The target is an archaeal MoaD/ThiS family protein.

Target sequence: MESIRITFKNPRRGEPITVEVGRNSKLEEAIRKAGYLPGGVVVLKGSRPVPHVERVEEGEYTLIEVASGG

Starting minibinder: SKEIIERNAAFLLSEPPELFRNLVLGKGGDEPKIVFALMFGLSPDSPAFKKVLKKGRKAARKVAKRKKKGESKEEQKADIREFLADAREIVENQ

Here is the predicted structure of the unmutated complex.
Amino acid sequence: MESIRITFKNPRRGEPITVEVGRNSKLEEAIRKAGYLPGGVVVLKGSRPVPHVERVEEGEYTLIEVASGG
Amino acid sequence: SKEIIERNAAFLLSEPPELFRNLVLGKGGDEPKIVFALMFGLSPDSPAFKKVLKKGRKAARKVAKRKKKGESKEEQKADIREFLADAREIVENQ
């Protein structure tokens, strides 16, 4: 079984959060495992926003918290 | 570049309308505002971005009204599409 490690760096918080998901998982699953709601964040790979439904790639992402309406 | 703007427009339309509303109407520090400006290739301090943000905020309020009326997520995106057309025009005219 193949899994990959995803690290989310959040500039508003201290330490990055690393989660493990299956190789073909959507980014949404990784976001939830890191303890965030997908509707409350924008996730960047480098400077590029990544749709939550895209297949996640191993490595580091930047996670930007936006205000949640609920 | 135009490719980056089109990719980011597709991103905004591919996500739930709640994300657009939160990004544009959100609270907190400068990070969401900077990200939003960069989606259109604009400096967050530029007059062009101030126009884009004003249009975005108006669109976000319209999206919220559609949601309150019980319209689907796809119906709510109509105001986002109208915003994106306005934003593209602002970027092209600077």

All structures and binding outcomes here are computer predictions, not measurements.

## Variant 1: E31L

Problem: E31, in the binder's helix 3, forms a salt bridge with target R12 and rests on target I64. Does E31L strengthen or weaken the predicted complex?

Solution: It does neither, so the starting design remains the running best. Leucine meets target P11 and I64, and binder L23 settles against target V42. Nonpolar contact probably offsets the lost salt bridge.

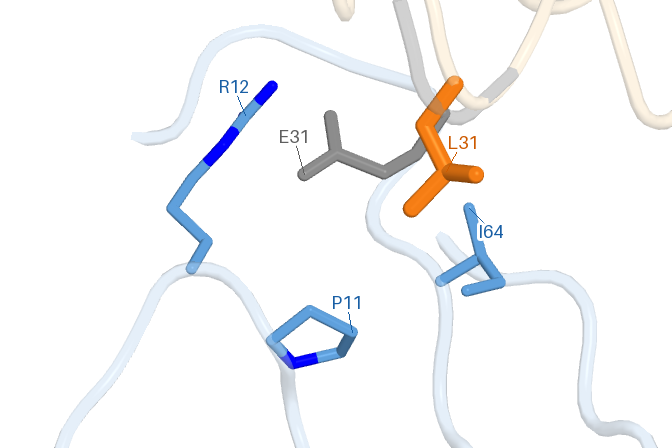
E31L, with the old side chain gray, the new one orange, and target P11, R12 and I64 blue. Here and below, any dashes link polar atoms that lie close in one sampled model; the text counts only contacts that most of the models share.

## Variant 2: G28M

Problem: Binder loop residue G28 only grazes target R12. Is G28M worth pursuing for binding?

Solution: Not on this evidence; predicted binding is about unchanged. Methionine lies along target R12 and E65 through S68, but ordering a flexible side chain may cost what those contacts gain.

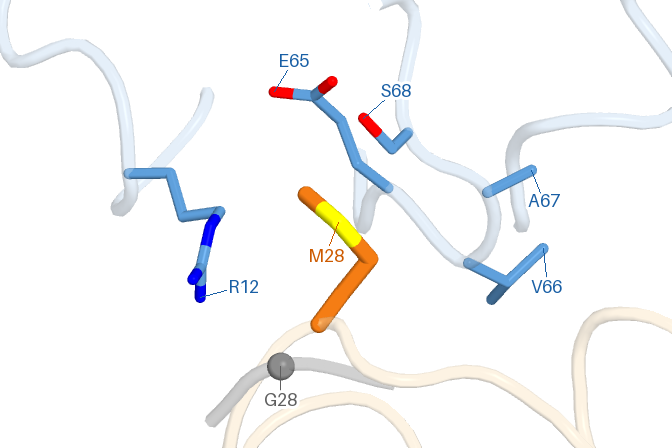
G28M beside target R12 and E65 through S68.

## Variant 3: P32Y

Problem: P32, in the binder's helix 3, sits against target I64 and V66. True or false: with P32Y, predicted binding falls below that of the running best.

Solution: True, and by a wide margin. No reliable pose emerges, suggesting that tyrosine is too large for the space proline fills.

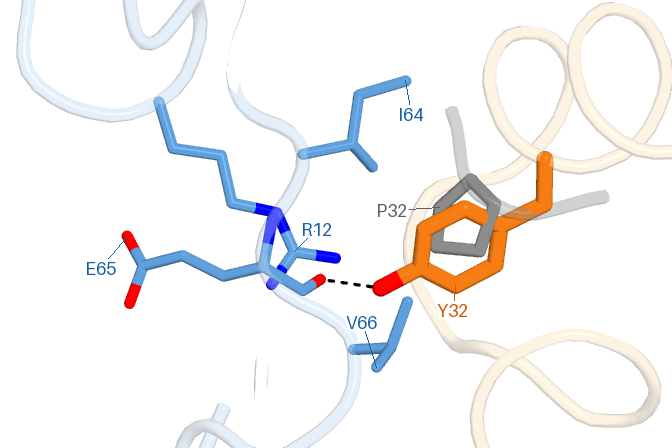
P32Y near target R12, I64, E65 and V66.

## Variant 4: F11E

Problem: F11, in the binder's helix 1, covers target P49, V50 and P51. Briefly: F11E and predicted binding?

Solution: It impairs it severely, and the binder cannot be placed with confidence. A charged carboxylate is probably a poor substitute for an aromatic ring on this nonpolar patch.

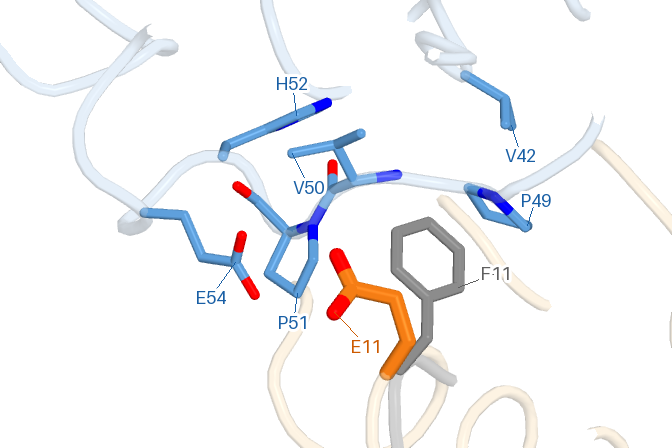
F11E laid onto the earlier pose, with target V42 and P49 through H52.

## Variant 5: L19I+L23F

Problem: In the binder's helix 2, L19 rests on target V42, while L23 skims target V42 and V66. Can L19I+L23F out-bind the running best?

Solution: No, it is predicted to fall short. I19 contacts target G39 and V42, and F23 presses on target V42 and V66. These added contacts do not explain the loss, and either replacement could be responsible.

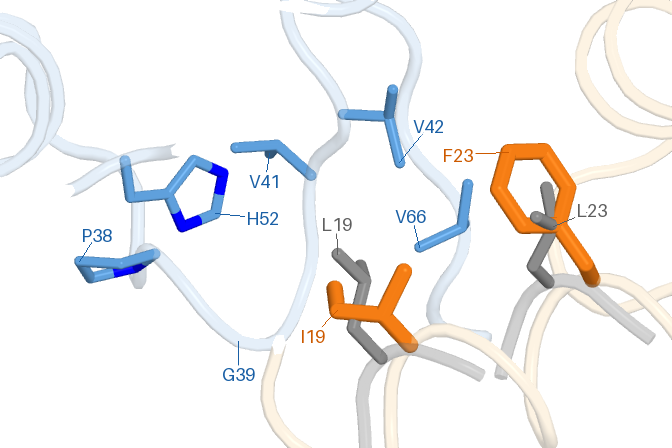
L19I+L23F around target G39, V42 and V66.

## Variant 6: E15Q+E31L

Problem: Binder loop residue E15 touches target P51 and hydrogen-bonds to the backbone and side chain of target H52. Binder E31 contacts target R12 and I64. Does E15Q+E31L strengthen or weaken the modelled complex?

Solution: It strengthens it and becomes the running best. Q15 simply leans on target H52, L31 meets target P11 and I64, and binder L23 again reaches target V42. Since E31L alone ties, the gain points to E15Q, by itself or with L31. A neutral amide may be easier to bury partly than a charge.

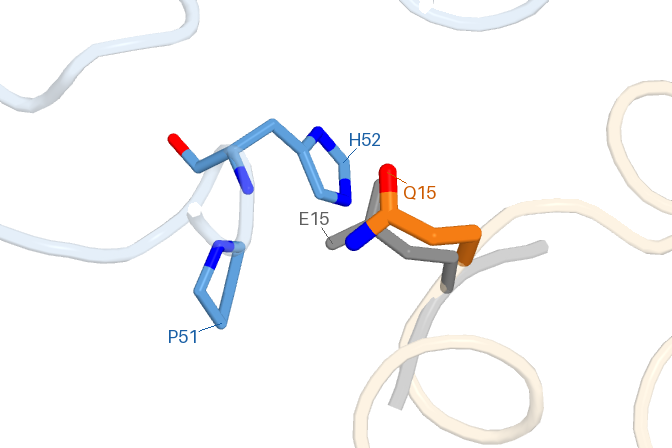
E15Q beside target P51 and H52.

## Variant 7: N22S+K27Q

Problem: N22, in the binder's helix 2, hydrogen-bonds to the backbone of target G39 and touches target V66 and A67. Binder loop residue K27 rests on target S68. Is N22S+K27Q worth pursuing?

Solution: No, it is predicted to bind worse. S22 keeps only target V66, and Q27 hardly reaches target S68. Serine may be too short for the hydrogen bond, though neither replacement is tested alone.

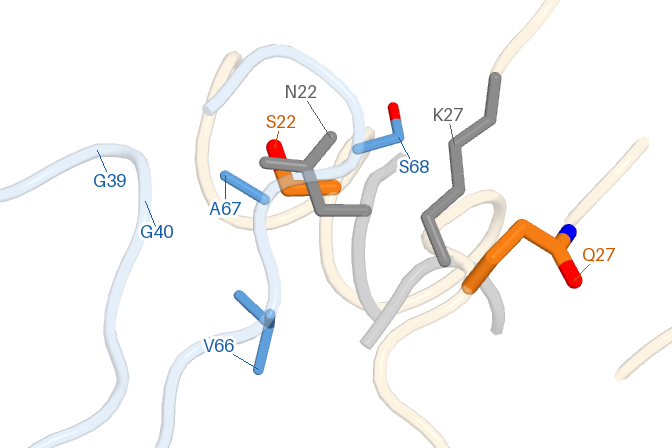
N22S+K27Q near target G39, V66, A67 and S68.

## Variant 8: R7K+D30E

Problem: In the running best, neither R7 in helix 1 nor D30 in helix 3 holds a lasting target contact. True or false: R7K+D30E lowers predicted binding.

Solution: False; it holds about level, and the running best stays. K7 brushes target R48, while E30 makes no stable contact. Both replacements preserve charge outside the main interface, which probably explains the tie.

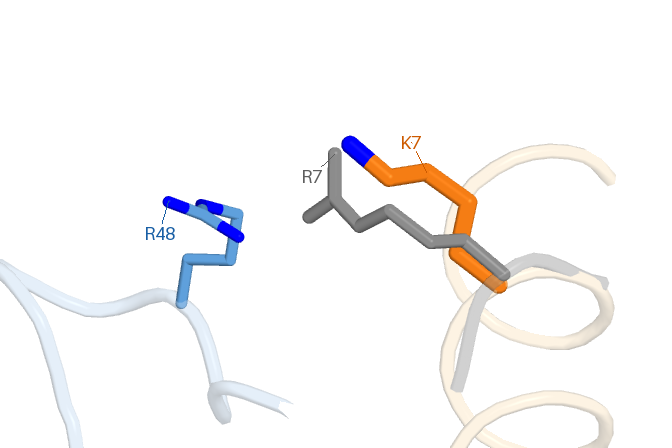
R7K beside target R48.

## Variant 9: L31D+K67A

Problem: Binder L31 lies against target P11 and I64, while K67, in the binder's helix 4, has no regular target partner. Briefly: L31D+K67A and computed binding?

Solution: The pair impairs it. D31 only grazes target P11, R12 and I64, and binder L23 leaves target V42. Aspartate seems to offer neither leucine's packing nor glutamate's reach for a salt bridge, although K67A may contribute.

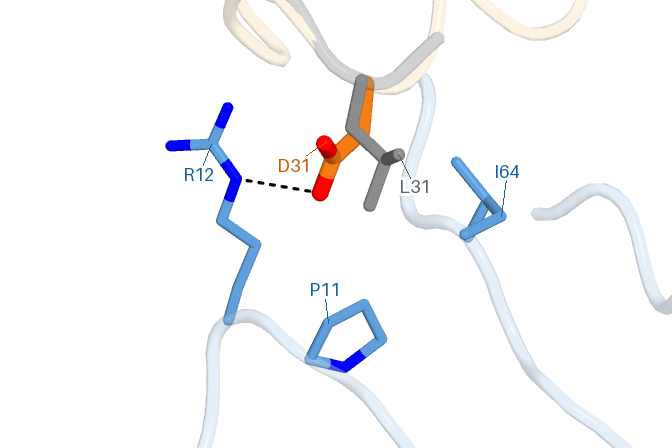
L31D among target P11, R12 and I64.

## Variant 10: R7G

Problem: Binder R7 has no consistent contact with the target. Can R7G out-bind the running best?

Solution: No, it falls short in the prediction. Glycine also lacks a target partner, so contacts give no explanation. Unlike arginine or lysine, glycine favors a flexible backbone and may loosen helix 1, which carries binder F11.

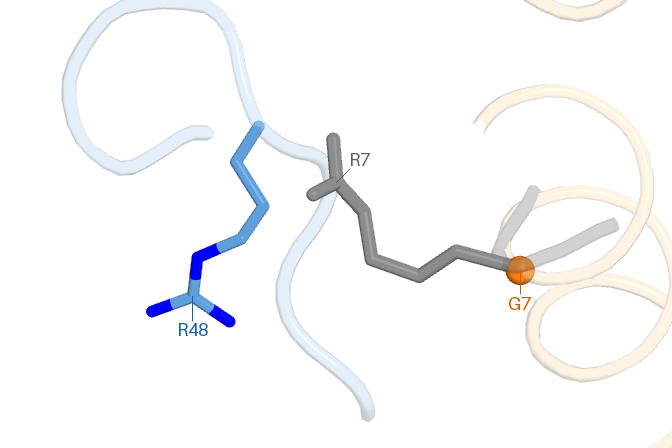
R7G near target R48.

## Variant 11: P16H+N22L

Problem: Binder loop residue P16 skims target G39. Binder N22 hydrogen-bonds to that glycine's backbone and touches target V66 and A67. Does P16H+N22L strengthen or weaken the predicted complex?

Solution: It weakens it greatly, leaving no trustworthy pose. Leucine's side chain cannot form asparagine's hydrogen bond, and losing proline may relax the loop. Either could account for the result.

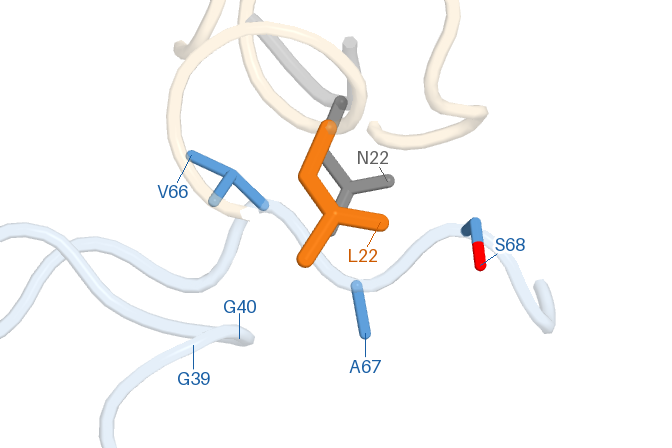
N22L laid onto the earlier pose, with target G39, V66 and A67.

## Variant 12: L38A

Problem: L38, in the binder's helix 3, makes no sustained contact with the target. Is L38A worth pursuing for binding?

Solution: Yes, it is predicted to bind better and becomes the running best. Alanine does not engage the target either, so contacts leave the gain unexplained. A smaller side chain might let helix 3 settle more favorably.

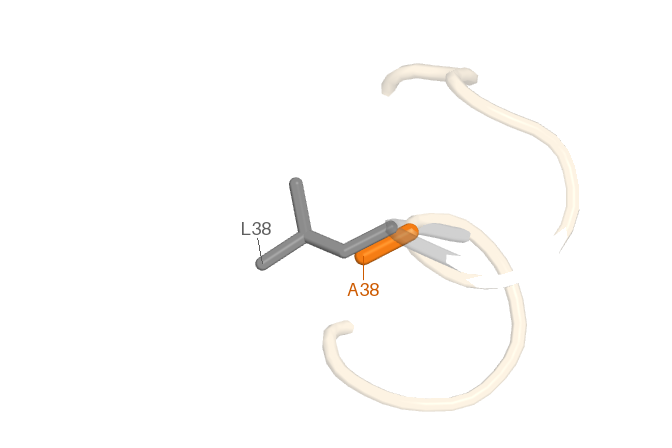
L38A, with no target residue close enough to draw.

## Variant 13: L19W+G28T

Problem: Binder L19 now nestles against target G39, V41 and V42, and binder G28 makes a backbone hydrogen bond to target R12. True or false: with L19W+G28T, predicted binding no longer matches the running best.

Solution: True, it drops sharply, and no dependable pose is found. Tryptophan may overfill leucine's site, or threonine may restrict the loop.

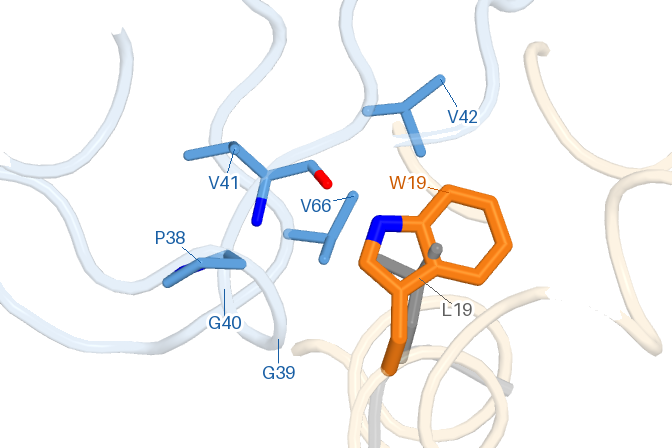
L19W laid onto the earlier pose, with target G39, V41 and V42.

## Variant 14: F11I+G29E

Problem: Binder F11 spans target V42 and P49 through P51, while binder loop residue G29 brushes target R12. Briefly: F11I+G29E and modelled binding?

Solution: The pair impairs it heavily, and the binder's placement becomes uncertain. Isoleucine is nonpolar but lacks the broad ring, so shape may matter at position 11. G29E could also be responsible.

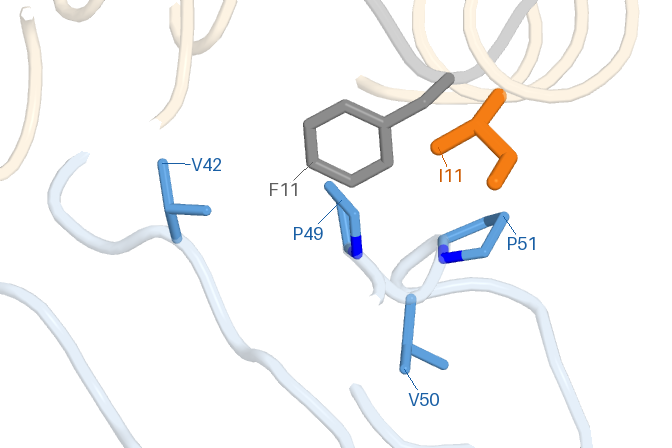
F11I beside target V42, P49, V50 and P51.

## Variant 15: Q15H+L19V

Problem: Binder Q15 leans on target H52, and binder L19 on target G39, V41 and V42. Can Q15H+L19V out-bind the running best?

Solution: No, it is predicted to fall far short, without a credible pose. Valine is shorter and less suited to a helix. Isoleucine and tryptophan also appear here in losing variants, hinting that leucine's shape matters, but each comes with a second replacement.

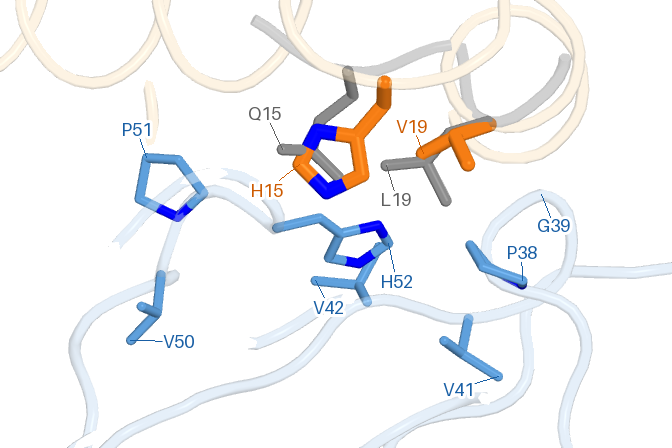
Q15H+L19V near target G39, V41, V42 and H52.

## Variant 16: K27V+P32I

Problem: Binder K27 lightly touches target V66 through S68, and binder P32 sits on target I64 and V66. Does K27V+P32I strengthen or weaken the computed complex?

Solution: It weakens it greatly. V27 has no lasting contact, and I32 retains only target V66. Binder F11 also loses target V42, and binder G28 its hydrogen bond to target R12. As with tyrosine, extra bulk at position 32 may unseat the binder, though K27V cannot be excluded.

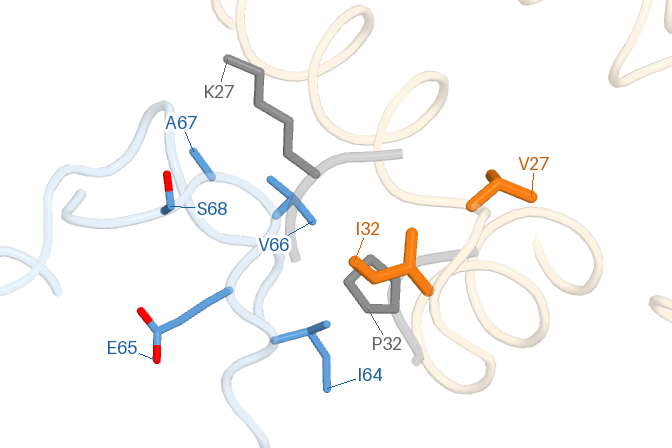
K27V+P32I along target I64 through S68.

## Variant 17: R7W+G28K

Problem: Binder R7 now grazes target R48, and binder G28 has its backbone hydrogen bond to target R12. Is R7W+G28K worth pursuing?

Solution: No, it is expected to bind far worse. W7 merely skims target R48, P49 and E54, and K28 holds no stable contact. Target R12 may repel the positive lysine, although tryptophan's share of the loss is unknown.

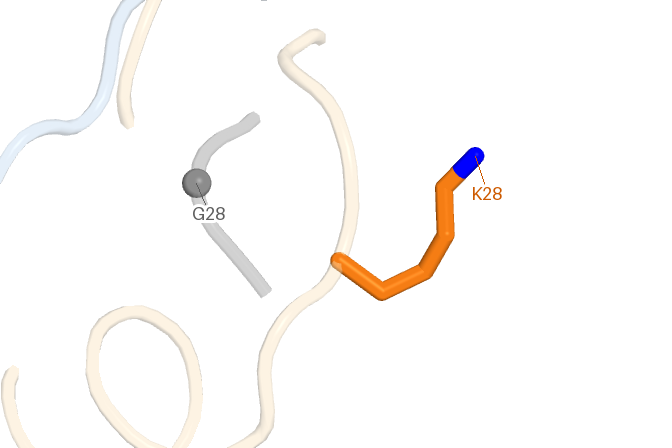
G28K, with the old binder laid onto the new pose and no target residue close enough to draw.

## Variant 18: G28M+D79A

Problem: Binder G28 still hydrogen-bonds to target R12, while D79, in the binder's helix 5, has no regular target partner. True or false: G28M+D79A is predicted to bind less well than the running best.

Solution: False; predicted binding improves, making this the running best. M28 stretches across target R12 and E65 through S68, though binder L23 loses target V42 and binder P32 loses target I64. Methionine's packing may help, but G28M alone ties on the starting design, so D79A or the replacements kept since then probably matter.

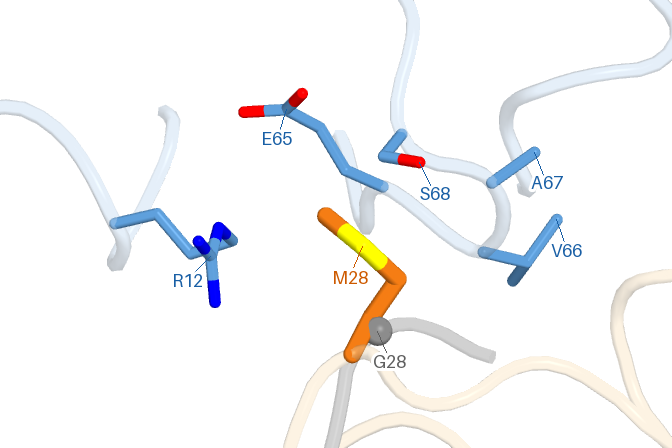
G28M against target R12 and E65 through S68.

## Variant 19: M28H

Problem: Binder M28 covers target R12 and E65 through S68. Briefly: M28H and predicted binding?

Solution: It impairs it, so methionine stays. Histidine hydrogen-bonds to target R12 and the backbone of target A67 and S68, but its packing shrinks to target V66 through S68. The new bonds may not repay the cost of stripping water from polar groups.

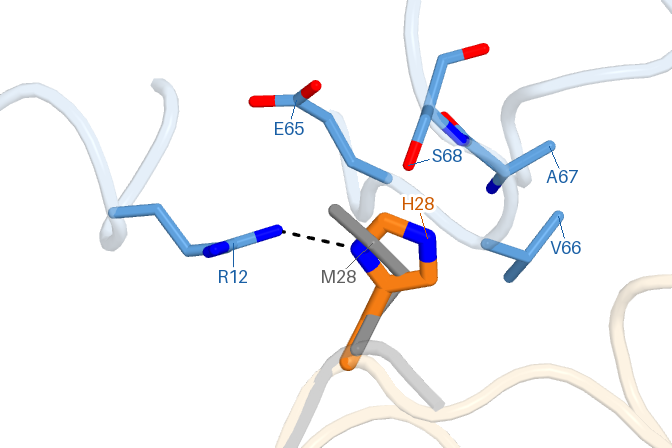
M28H beside target R12 and E65 through S68.

## What the target wants

The overall best design carries E15Q+G28M+E31L+L38A+D79A. Its modelled interface is confident, and it is predicted to bind far better than the starting design.

Final sequence: SKEIIERNAAFLLSQPPELFRNLVLGKMGDLPKIVFAAMFGLSPDSPAFKKVLKKGRKAARKVAKRKKKGESKEEQKAAIREFLADAREIVENQ

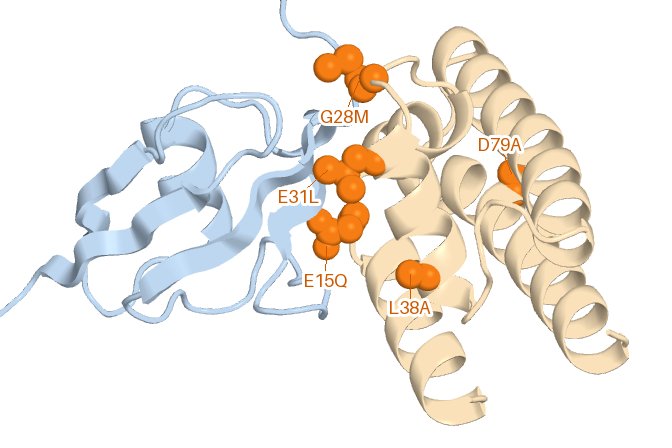
The final complex, with the target pale blue, the binder pale orange and the changed side chains as orange spheres.

The predictions favor a closely fitted, mostly nonpolar interface. It rests on the binder's aromatic F11 over target V42 and P49 through P51, leucine at 19 against target G39 and V42, and compact P32 on target V66. Binder N8 and M39 add contacts with target P49, binder L23 with target V66, and binder V35 with target I64.

Around this core, they favor neutral amides: binder N22 hydrogen-bonded to the backbone of target G39, and binder Q15, which hydrogen-bonds to target H52 in the final model. Binder L31 suits target P11 and I64, and binder M28 suits target R12 and E65 through S68, although each is part of a gain only in combination. Alanine is favored at binder position 38, for no reason visible in the contacts.

On the binder, the predictions argue against glutamate at 11, tyrosine at 32, glycine at 7 and histidine at 28. Less directly, paired replacements warn against reshaping F11 or L19, giving up the N22 hydrogen bond, and placing lysine at 28, aspartate at 31 or isoleucine at 32.